# Side-chain changes in a minibinder against GrlR

The target is the negative regulator GrlR from Pseudomonas: MKDGLYAVNFKSSSQDFGSGVLSVKNGSVNGGDHGYFYQGQIVKNESKLSGTIQIKQWNRSVPSVFGPIPQFDLPLAGQFEGDNFELQGSIAGQTIKIVGRYLAELV

The starting design is a 68-residue minibinder: SVFNLSKEEVKAEMRRAMRELGFSEEEIEETLRRVQKVNWNDPQQRFYAILGLLVLKQMAEEKRRRQQ

The site on GrlR combines hydrophobic strand residues (Phe10, Phe17, Phe72, Ile91 and Ile96) with a loop running from Pro63 to Ile69, and Gln15 and Asp33 offer hydrogen bonds. The binder's third helix supplies most of the starting contacts.

All structures here are computed, and every effect on binding comes from a calculation rather than an experiment. Each trial alters the best design so far, called the template, and is compared with it. Changed residues always belong to the binder, and the partners they contact belong to the target.

## Phenylalanine 23 to leucine, lysine 37 to proline, leucine 54 to proline

Initially, Phe23 rests on the target's Pro68, Lys37 on Pro63, and Leu54 on Ile91 and Gln94. The variant is a much poorer predicted binder. Leu23 has no stable partner, and although both prolines reach the target, the binder's Leu51, Val55 and Gln58 lose contacts. Proline lacks a backbone amide hydrogen and may distort both helices.

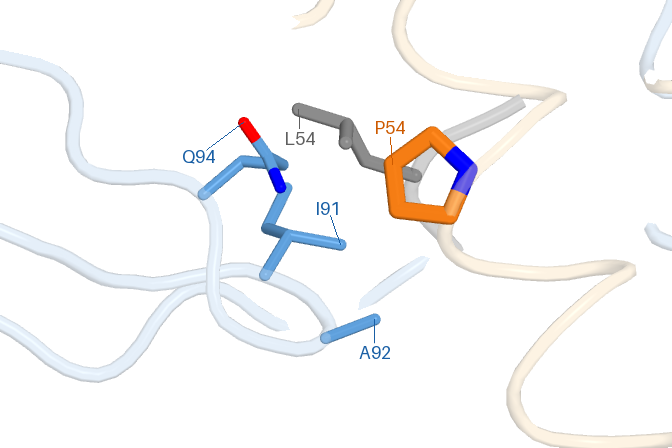
Leucine 54 to proline near Ile91, Ala92 and Gln94, with the old side chain gray, the new one orange and target residues blue. Each close-up shows one of several predicted models, with close polar atoms joined by dashes; the text follows the consensus of the predictions, so the two can differ.

## Methionine 14 to isoleucine, leucine 51 to glutamate

Met14 only grazes the target's Val65, while Leu51 lies against Phe66 and Phe72. These changes are predicted to diminish binding sharply. Ile14 remains marginal, and Glu51 sits among Phe66, Ile91 and Ile96, where burying a charge is probably costly.

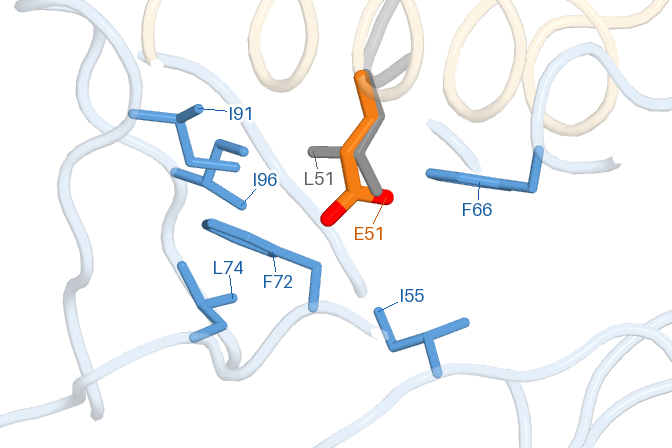
Leucine 51 to glutamate, with the target's Phe66, Phe72, Ile91 and Ile96.

## Arginine 34 to asparagine, glutamate 62 to aspartate

Arg34 leans on the target's Ser64, and Glu62 has no lasting partner. The result is a better predicted binder and becomes the template. Asn34 keeps the contact and adds a hydrogen bond to the Ser64 backbone, while the binder's Thr31 reaches Gly67. Asp62 stays clear of the target, so a better fit to the loop is the likelier explanation.

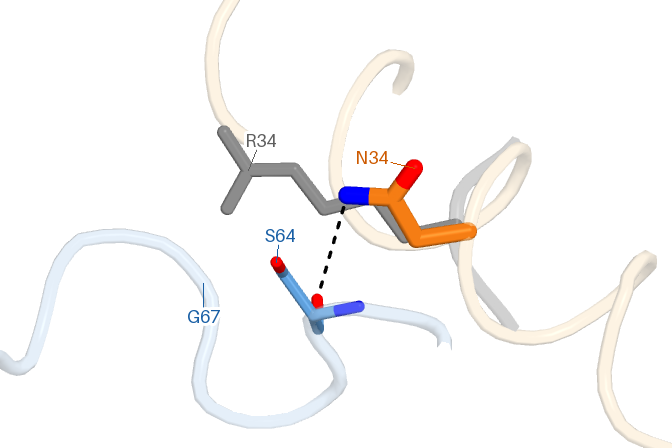
Arginine 34 to asparagine beside the target's Ser64 and Gly67.

## Phenylalanine 3 to methionine, methionine 18 to valine, lysine 57 to serine

Phe3 contacts the target's Ser12, Phe17 and Ile96, Met18 meets Pro68, and Lys57 brushes Ala92. Together the changes are predicted to diminish binding, and the template stands. Val18 and Ser57 keep similar contacts, but Met3 misses Ile96, and the binder's Arg46 loses its hydrogen bond to Gln15. A ring may fill this corner better.

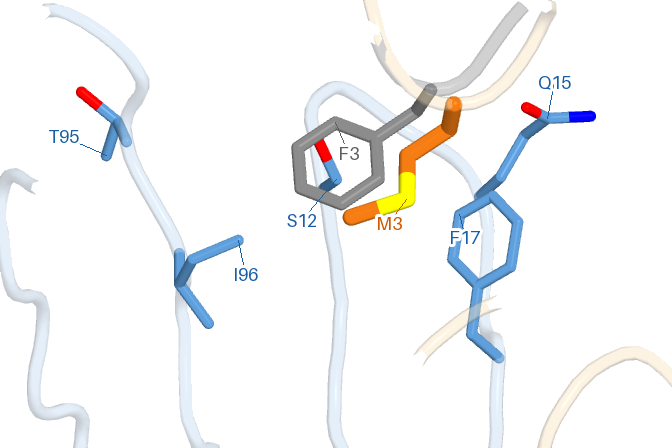
Phenylalanine 3 to methionine near the target's Ser12, Phe17 and Ile96.

## Threonine 31 to serine, asparagine 34 to leucine

Thr31 touches the target's Gly67, and Asn34 hydrogen-bonds to Ser64. This pair makes a poorer predicted binder. Both new residues only skim the loop, and leucine's side chain cannot form the hydrogen bond, which plausibly loosens the second helix's hold.

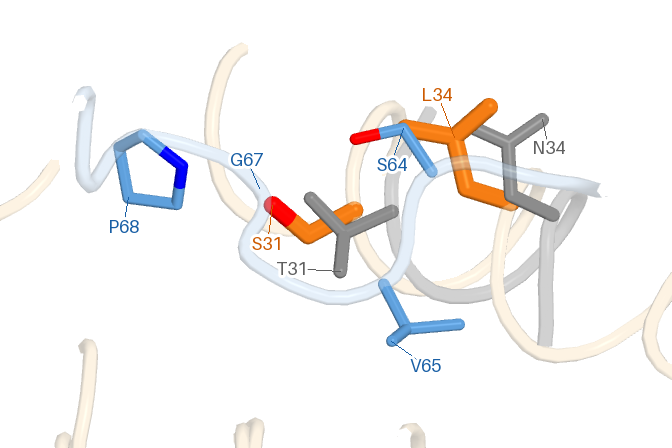
Threonine 31 to serine and asparagine 34 to leucine, along the target's Ser64, Val65, Gly67 and Pro68.

## Leucine 51 to glutamate, leucine 56 to tryptophan

Leu51 contacts the target's Phe66 and Phe72, and Leu56 meets Ile69. The design is a far poorer predicted binder. Trp56 spans Pro68 and Ile69, but Glu51 is left with only Ile96. Both variants carrying Glu51 fare badly, which implicates the charge and leaves tryptophan's own effect unknown.

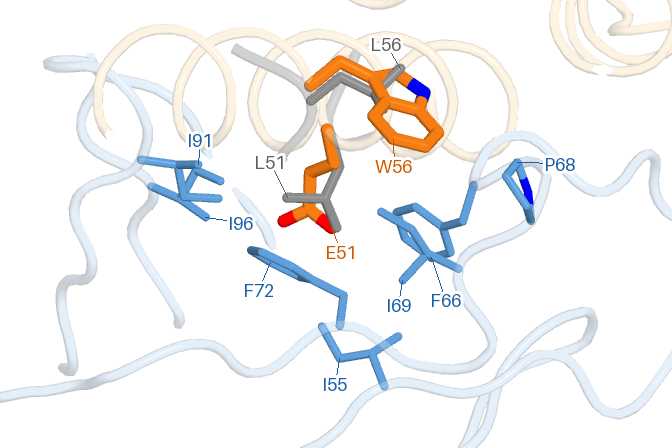
Leucine 51 to glutamate and leucine 56 to tryptophan, with the target's Phe66, Pro68, Ile69, Phe72 and Ile96.

## Leucine 51 to methionine, leucine 56 to tyrosine

The same two leucines start against the target's Phe66, Phe72 and Ile69. These changes are predicted to boost binding, and both enter the template. Met51 contacts Phe72 and Ile96. Tyr56 covers Phe66 and Ile69 and hydrogen-bonds to the Phe66 backbone, while the binder's Tyr48 also reaches Phe66. A ring bearing a hydroxyl seems suited to a loop offering both hydrophobic surface and free backbone.

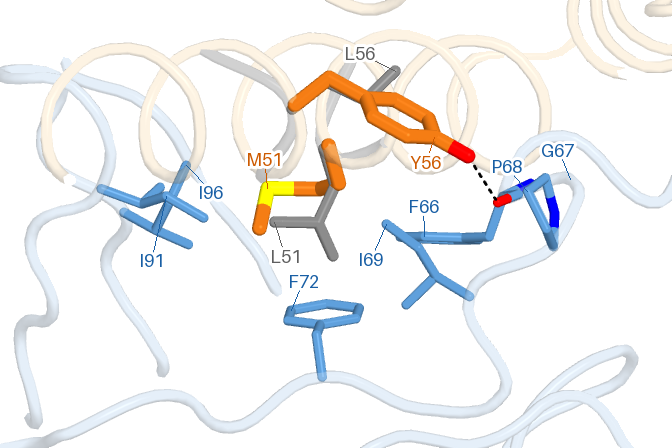
Leucine 51 to methionine and leucine 56 to tyrosine, with the target's Phe66, Ile69, Phe72 and Ile96.

## Threonine 31 to tyrosine, glycine 52 to alanine, tyrosine 56 to alanine

Thr31 rests on the target's Gly67, Gly52 grazes Val65 and Phe66, and Tyr56 holds Phe66 and Ile69. The combination is a poorer predicted binder. Tyr31 hydrogen-bonds to the Val65 backbone and Ala52 fits against Val65 and Phe66, but Ala56 hardly reaches Ile69, and the binder's Asn34 leaves Ser64. The two lost hydrogen bonds may outweigh the gains.

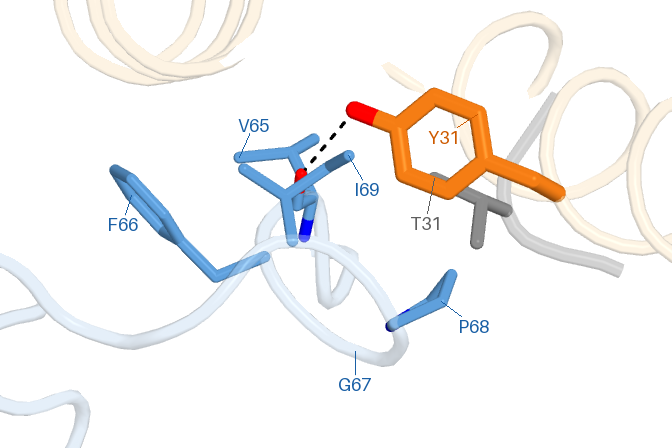
Threonine 31 to tyrosine beside the target's loop from Val65 to Ile69.

## Methionine 14 to leucine, leucine 54 to isoleucine

Met14 brushes the target's Val65, and Leu54 lies on Ile91 and Gln94. The changes are predicted to diminish binding. Leu14 has no stable partner, Ile54 keeps both of its own, and the binder's Tyr48 slips off Phe66. These small shifts offer no clear explanation.

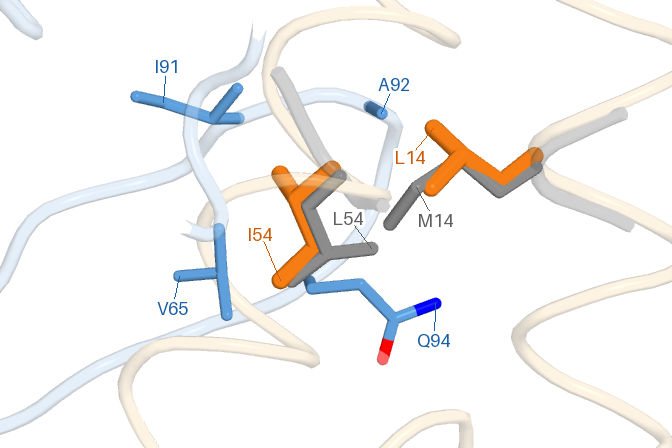
Methionine 14 to leucine and leucine 54 to isoleucine, with the target's Val65, Ile91 and Gln94.

## Valine 35 to alanine, lysine 37 to arginine

Val35 sits against the target's Val65, and Lys37 against Pro63. A poorer predicted binder results. Arg37 retains Pro63, but Ala35 scarcely reaches Val65, suggesting that the loop needs more hydrophobic bulk here.

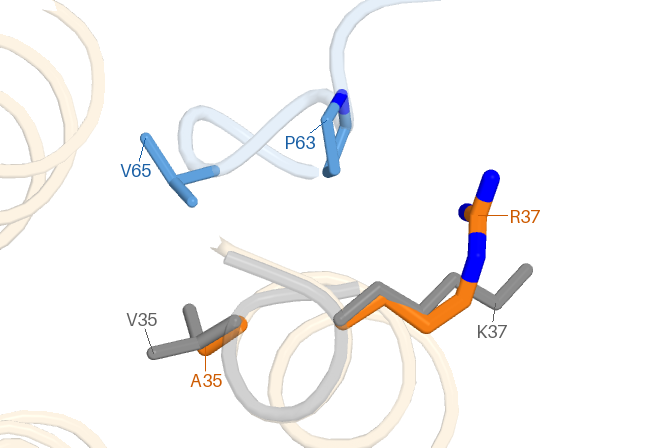
Valine 35 to alanine and lysine 37 to arginine, with the target's Pro63 and Val65.

## Valine 2 to isoleucine, valine 38 to histidine, alanine 49 to leucine

Val2 contacts the target's Gln94, Val38 meets Pro63, and Ala49 meets Val65. This set is predicted to diminish binding greatly. All three contacts persist, and His38 adds Val65 and a hydrogen bond to the Pro63 backbone. However, the binder's Asn4, Asn34 and Val35 lose contacts, perhaps because larger residues crowd Val65 and shift the fit.

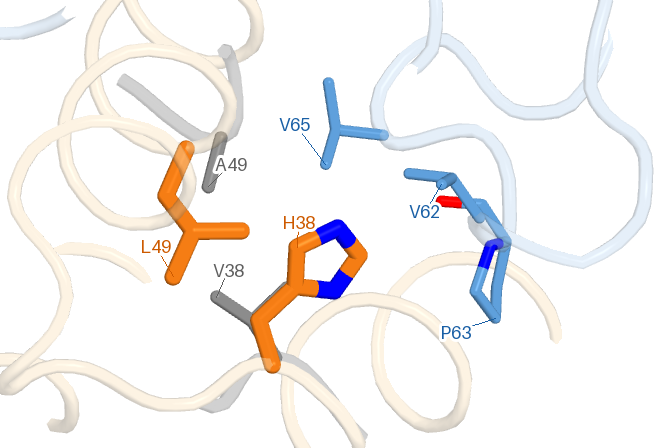
Valine 38 to histidine and alanine 49 to leucine, near the target's Val62, Pro63 and Val65.

## Phenylalanine 23 to tyrosine, glycine 52 to alanine, lysine 57 to leucine

Phe23 rests on the target's Pro68, Gly52 skims Val65 and Phe66, and Lys57 brushes Ala92. The variant is a better predicted binder and takes over as the template. Tyr23 and Leu57 keep the old contacts, while Ala52 settles against Val65 and Phe66. Its methyl may fill a gap and steady the helix, though its earlier appearance in a poorer design shows that it guarantees nothing.

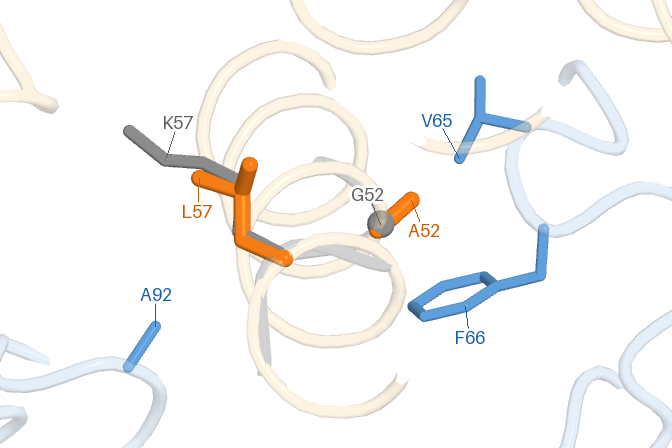
Glycine 52 to alanine and lysine 57 to leucine, with the target's Val65, Phe66 and Ala92.

## Arginine 46 to methionine, methionine 51 to serine, glutamine 58 to phenylalanine

Arg46 hydrogen-bonds to the target's Gln15 and Gln58 to the Ala92 backbone, while Met51 now contacts Phe72, Ile91 and Ile96. The changes are predicted to diminish binding severely. Met46 meets Phe17 and Phe58 meets Ile91, but both hydrogen bonds vanish, as do those from the binder's Phe3 and Asn4 to Gln15. Ser51 makes only faint contact, probably leaving the hydrophobic patch underfilled.

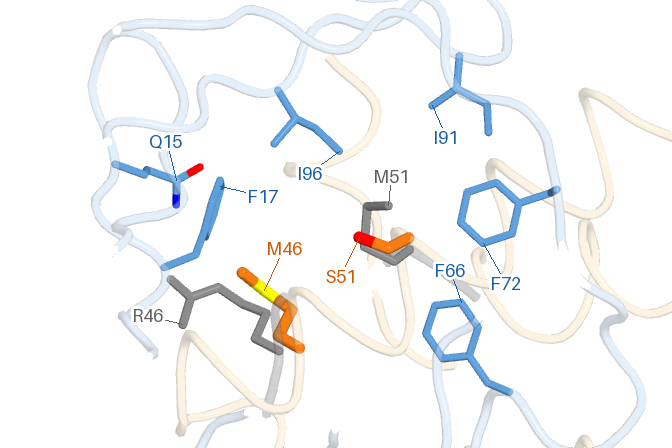
Arginine 46 to methionine and methionine 51 to serine, with the target's Gln15, Phe17, Phe66, Phe72 and Ile96.

## Asparagine 34 to threonine, alanine 49 to methionine

Asn34 hydrogen-bonds to the target's Ser64, and Ala49 now only grazes Val65. The design is a poorer predicted binder. Met49 adds no firm contact, and Thr34 touches Pro63 and Ser64 without the hydrogen bond, again suggesting that asparagine's amide suits this spot.

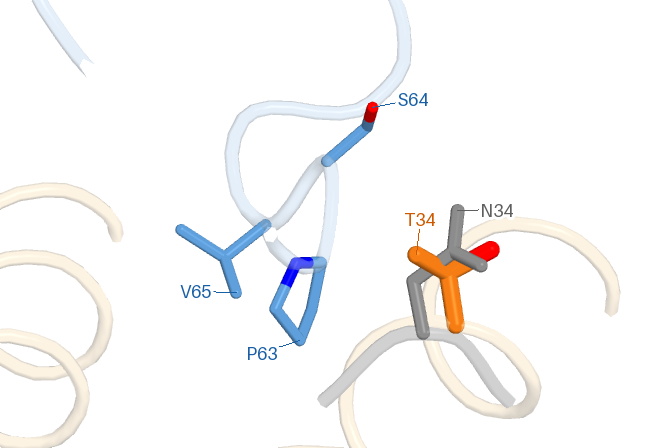
Asparagine 34 to threonine beside the target's Pro63, Ser64 and Val65.

## Lysine 37 to alanine, methionine 51 to leucine

Lys37 leans on the target's Pro63, and Met51 on Phe72, Ile91 and Ile96. Predicted binding is essentially unchanged, so the template stays. Ala37 still meets Pro63, and Leu51 returns to Phe66 and Phe72. Either hydrophobic residue apparently serves at 51, hinting that Tyr56 supplied the earlier gain.

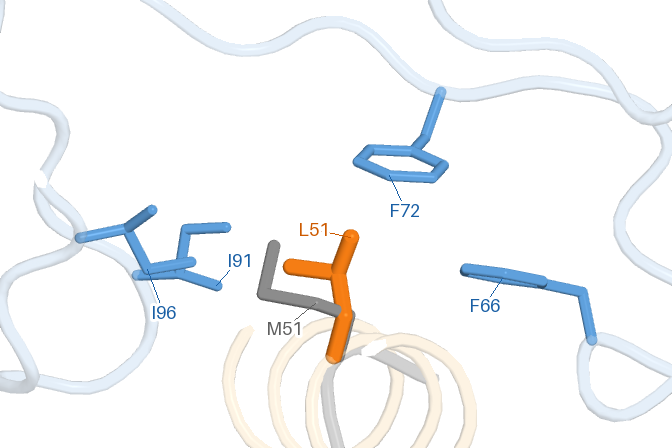
Methionine 51 to leucine among the target's Phe66, Phe72, Ile91 and Ile96.

## Phenylalanine 47 to tryptophan, glutamine 58 to methionine

Phe47 contacts the target's Phe10, Phe17 and Ile96, and Gln58 hydrogen-bonds to Ala92. The pair is predicted to diminish binding. Trp47 keeps all three partners and adds Lys11, while Met58 trades the hydrogen bond for contact with Ile91. That trade may be the cost, although the larger ring could contribute.

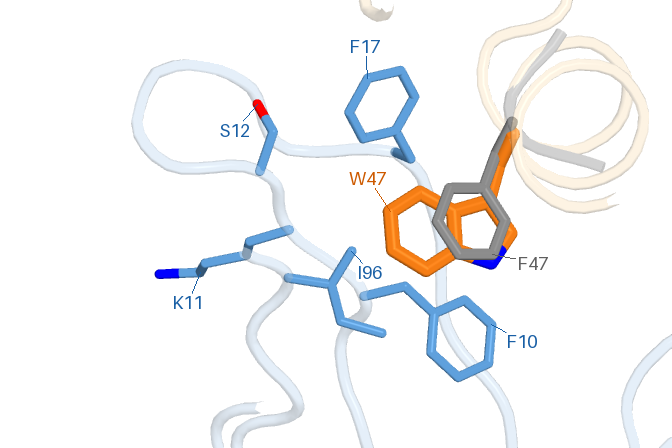
Phenylalanine 47 to tryptophan near the target's Phe10, Lys11, Phe17 and Ile96.

## Glutamine 45 to tyrosine, phenylalanine 47 to leucine

Gln45 brushes the target's Pro63, and Phe47 lies against Phe10, Phe17 and Ile96. The variant is a comparable predicted binder and is not carried forward. Tyr45 hydrogen-bonds to His34 and contacts Val62 and Pro63, whereas Leu47 loses Ile96. Gain and loss may cancel.

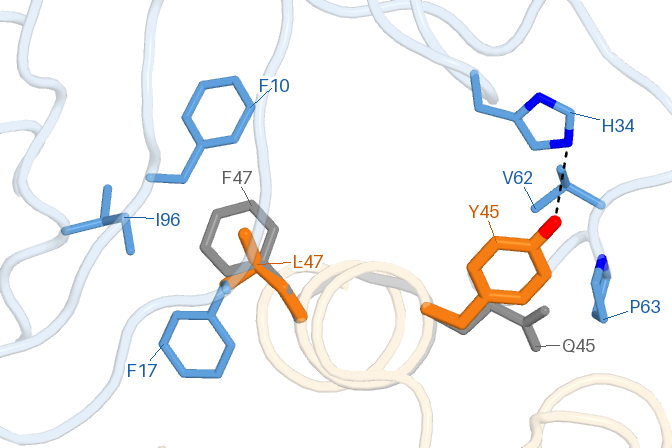
Glutamine 45 to tyrosine and phenylalanine 47 to leucine, with the target's Phe10, Phe17, His34, Pro63 and Ile96.

## The final design and the target's preferences

The best design carries Tyr23, Asn34, Met51, Ala52, Tyr56, Leu57 and Asp62. It is a far better predicted binder than the start, with a confidently modelled interface.

Its sequence is: SVFNLSKEEVKAEMRRAMRELGYSEEEIEETLRNVQKVNWNDPQQRFYAIMALLVYLQMAEDKRRRQQ

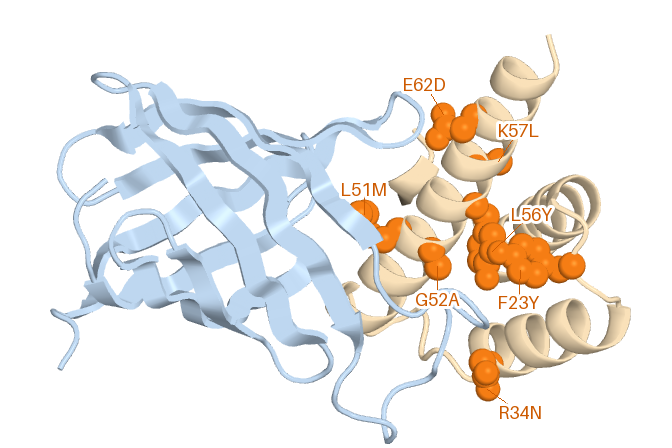
The final complex, with the target pale blue, the binder pale orange and side chains that differ from the start as orange spheres.

Because changes came in groups, preferences at single positions are inferences. Against the target's strands, the predictions favor hydrophobic binder residues: phenylalanine at 3, phenylalanine or possibly leucine at 47, methionine or leucine at 51, and leucine at 54. Along the target's loop, they favor an aromatic ring at 23, valine at 35, alanine at 52, and two side chains that hydrogen-bond to its backbone, Asn34 and Tyr56.

The favored designs also keep the hydrogen bonds from the binder's Asn4 and Arg46 to the target's Gln15, from Gln44 and Tyr48 to Asp33, and from Gln58 to Ala92. The predictions disfavor a charged or small polar residue at 51, proline within the helices, added bulk at 38 and 49, and exchanging these hydrogen bonds for hydrophobic contact.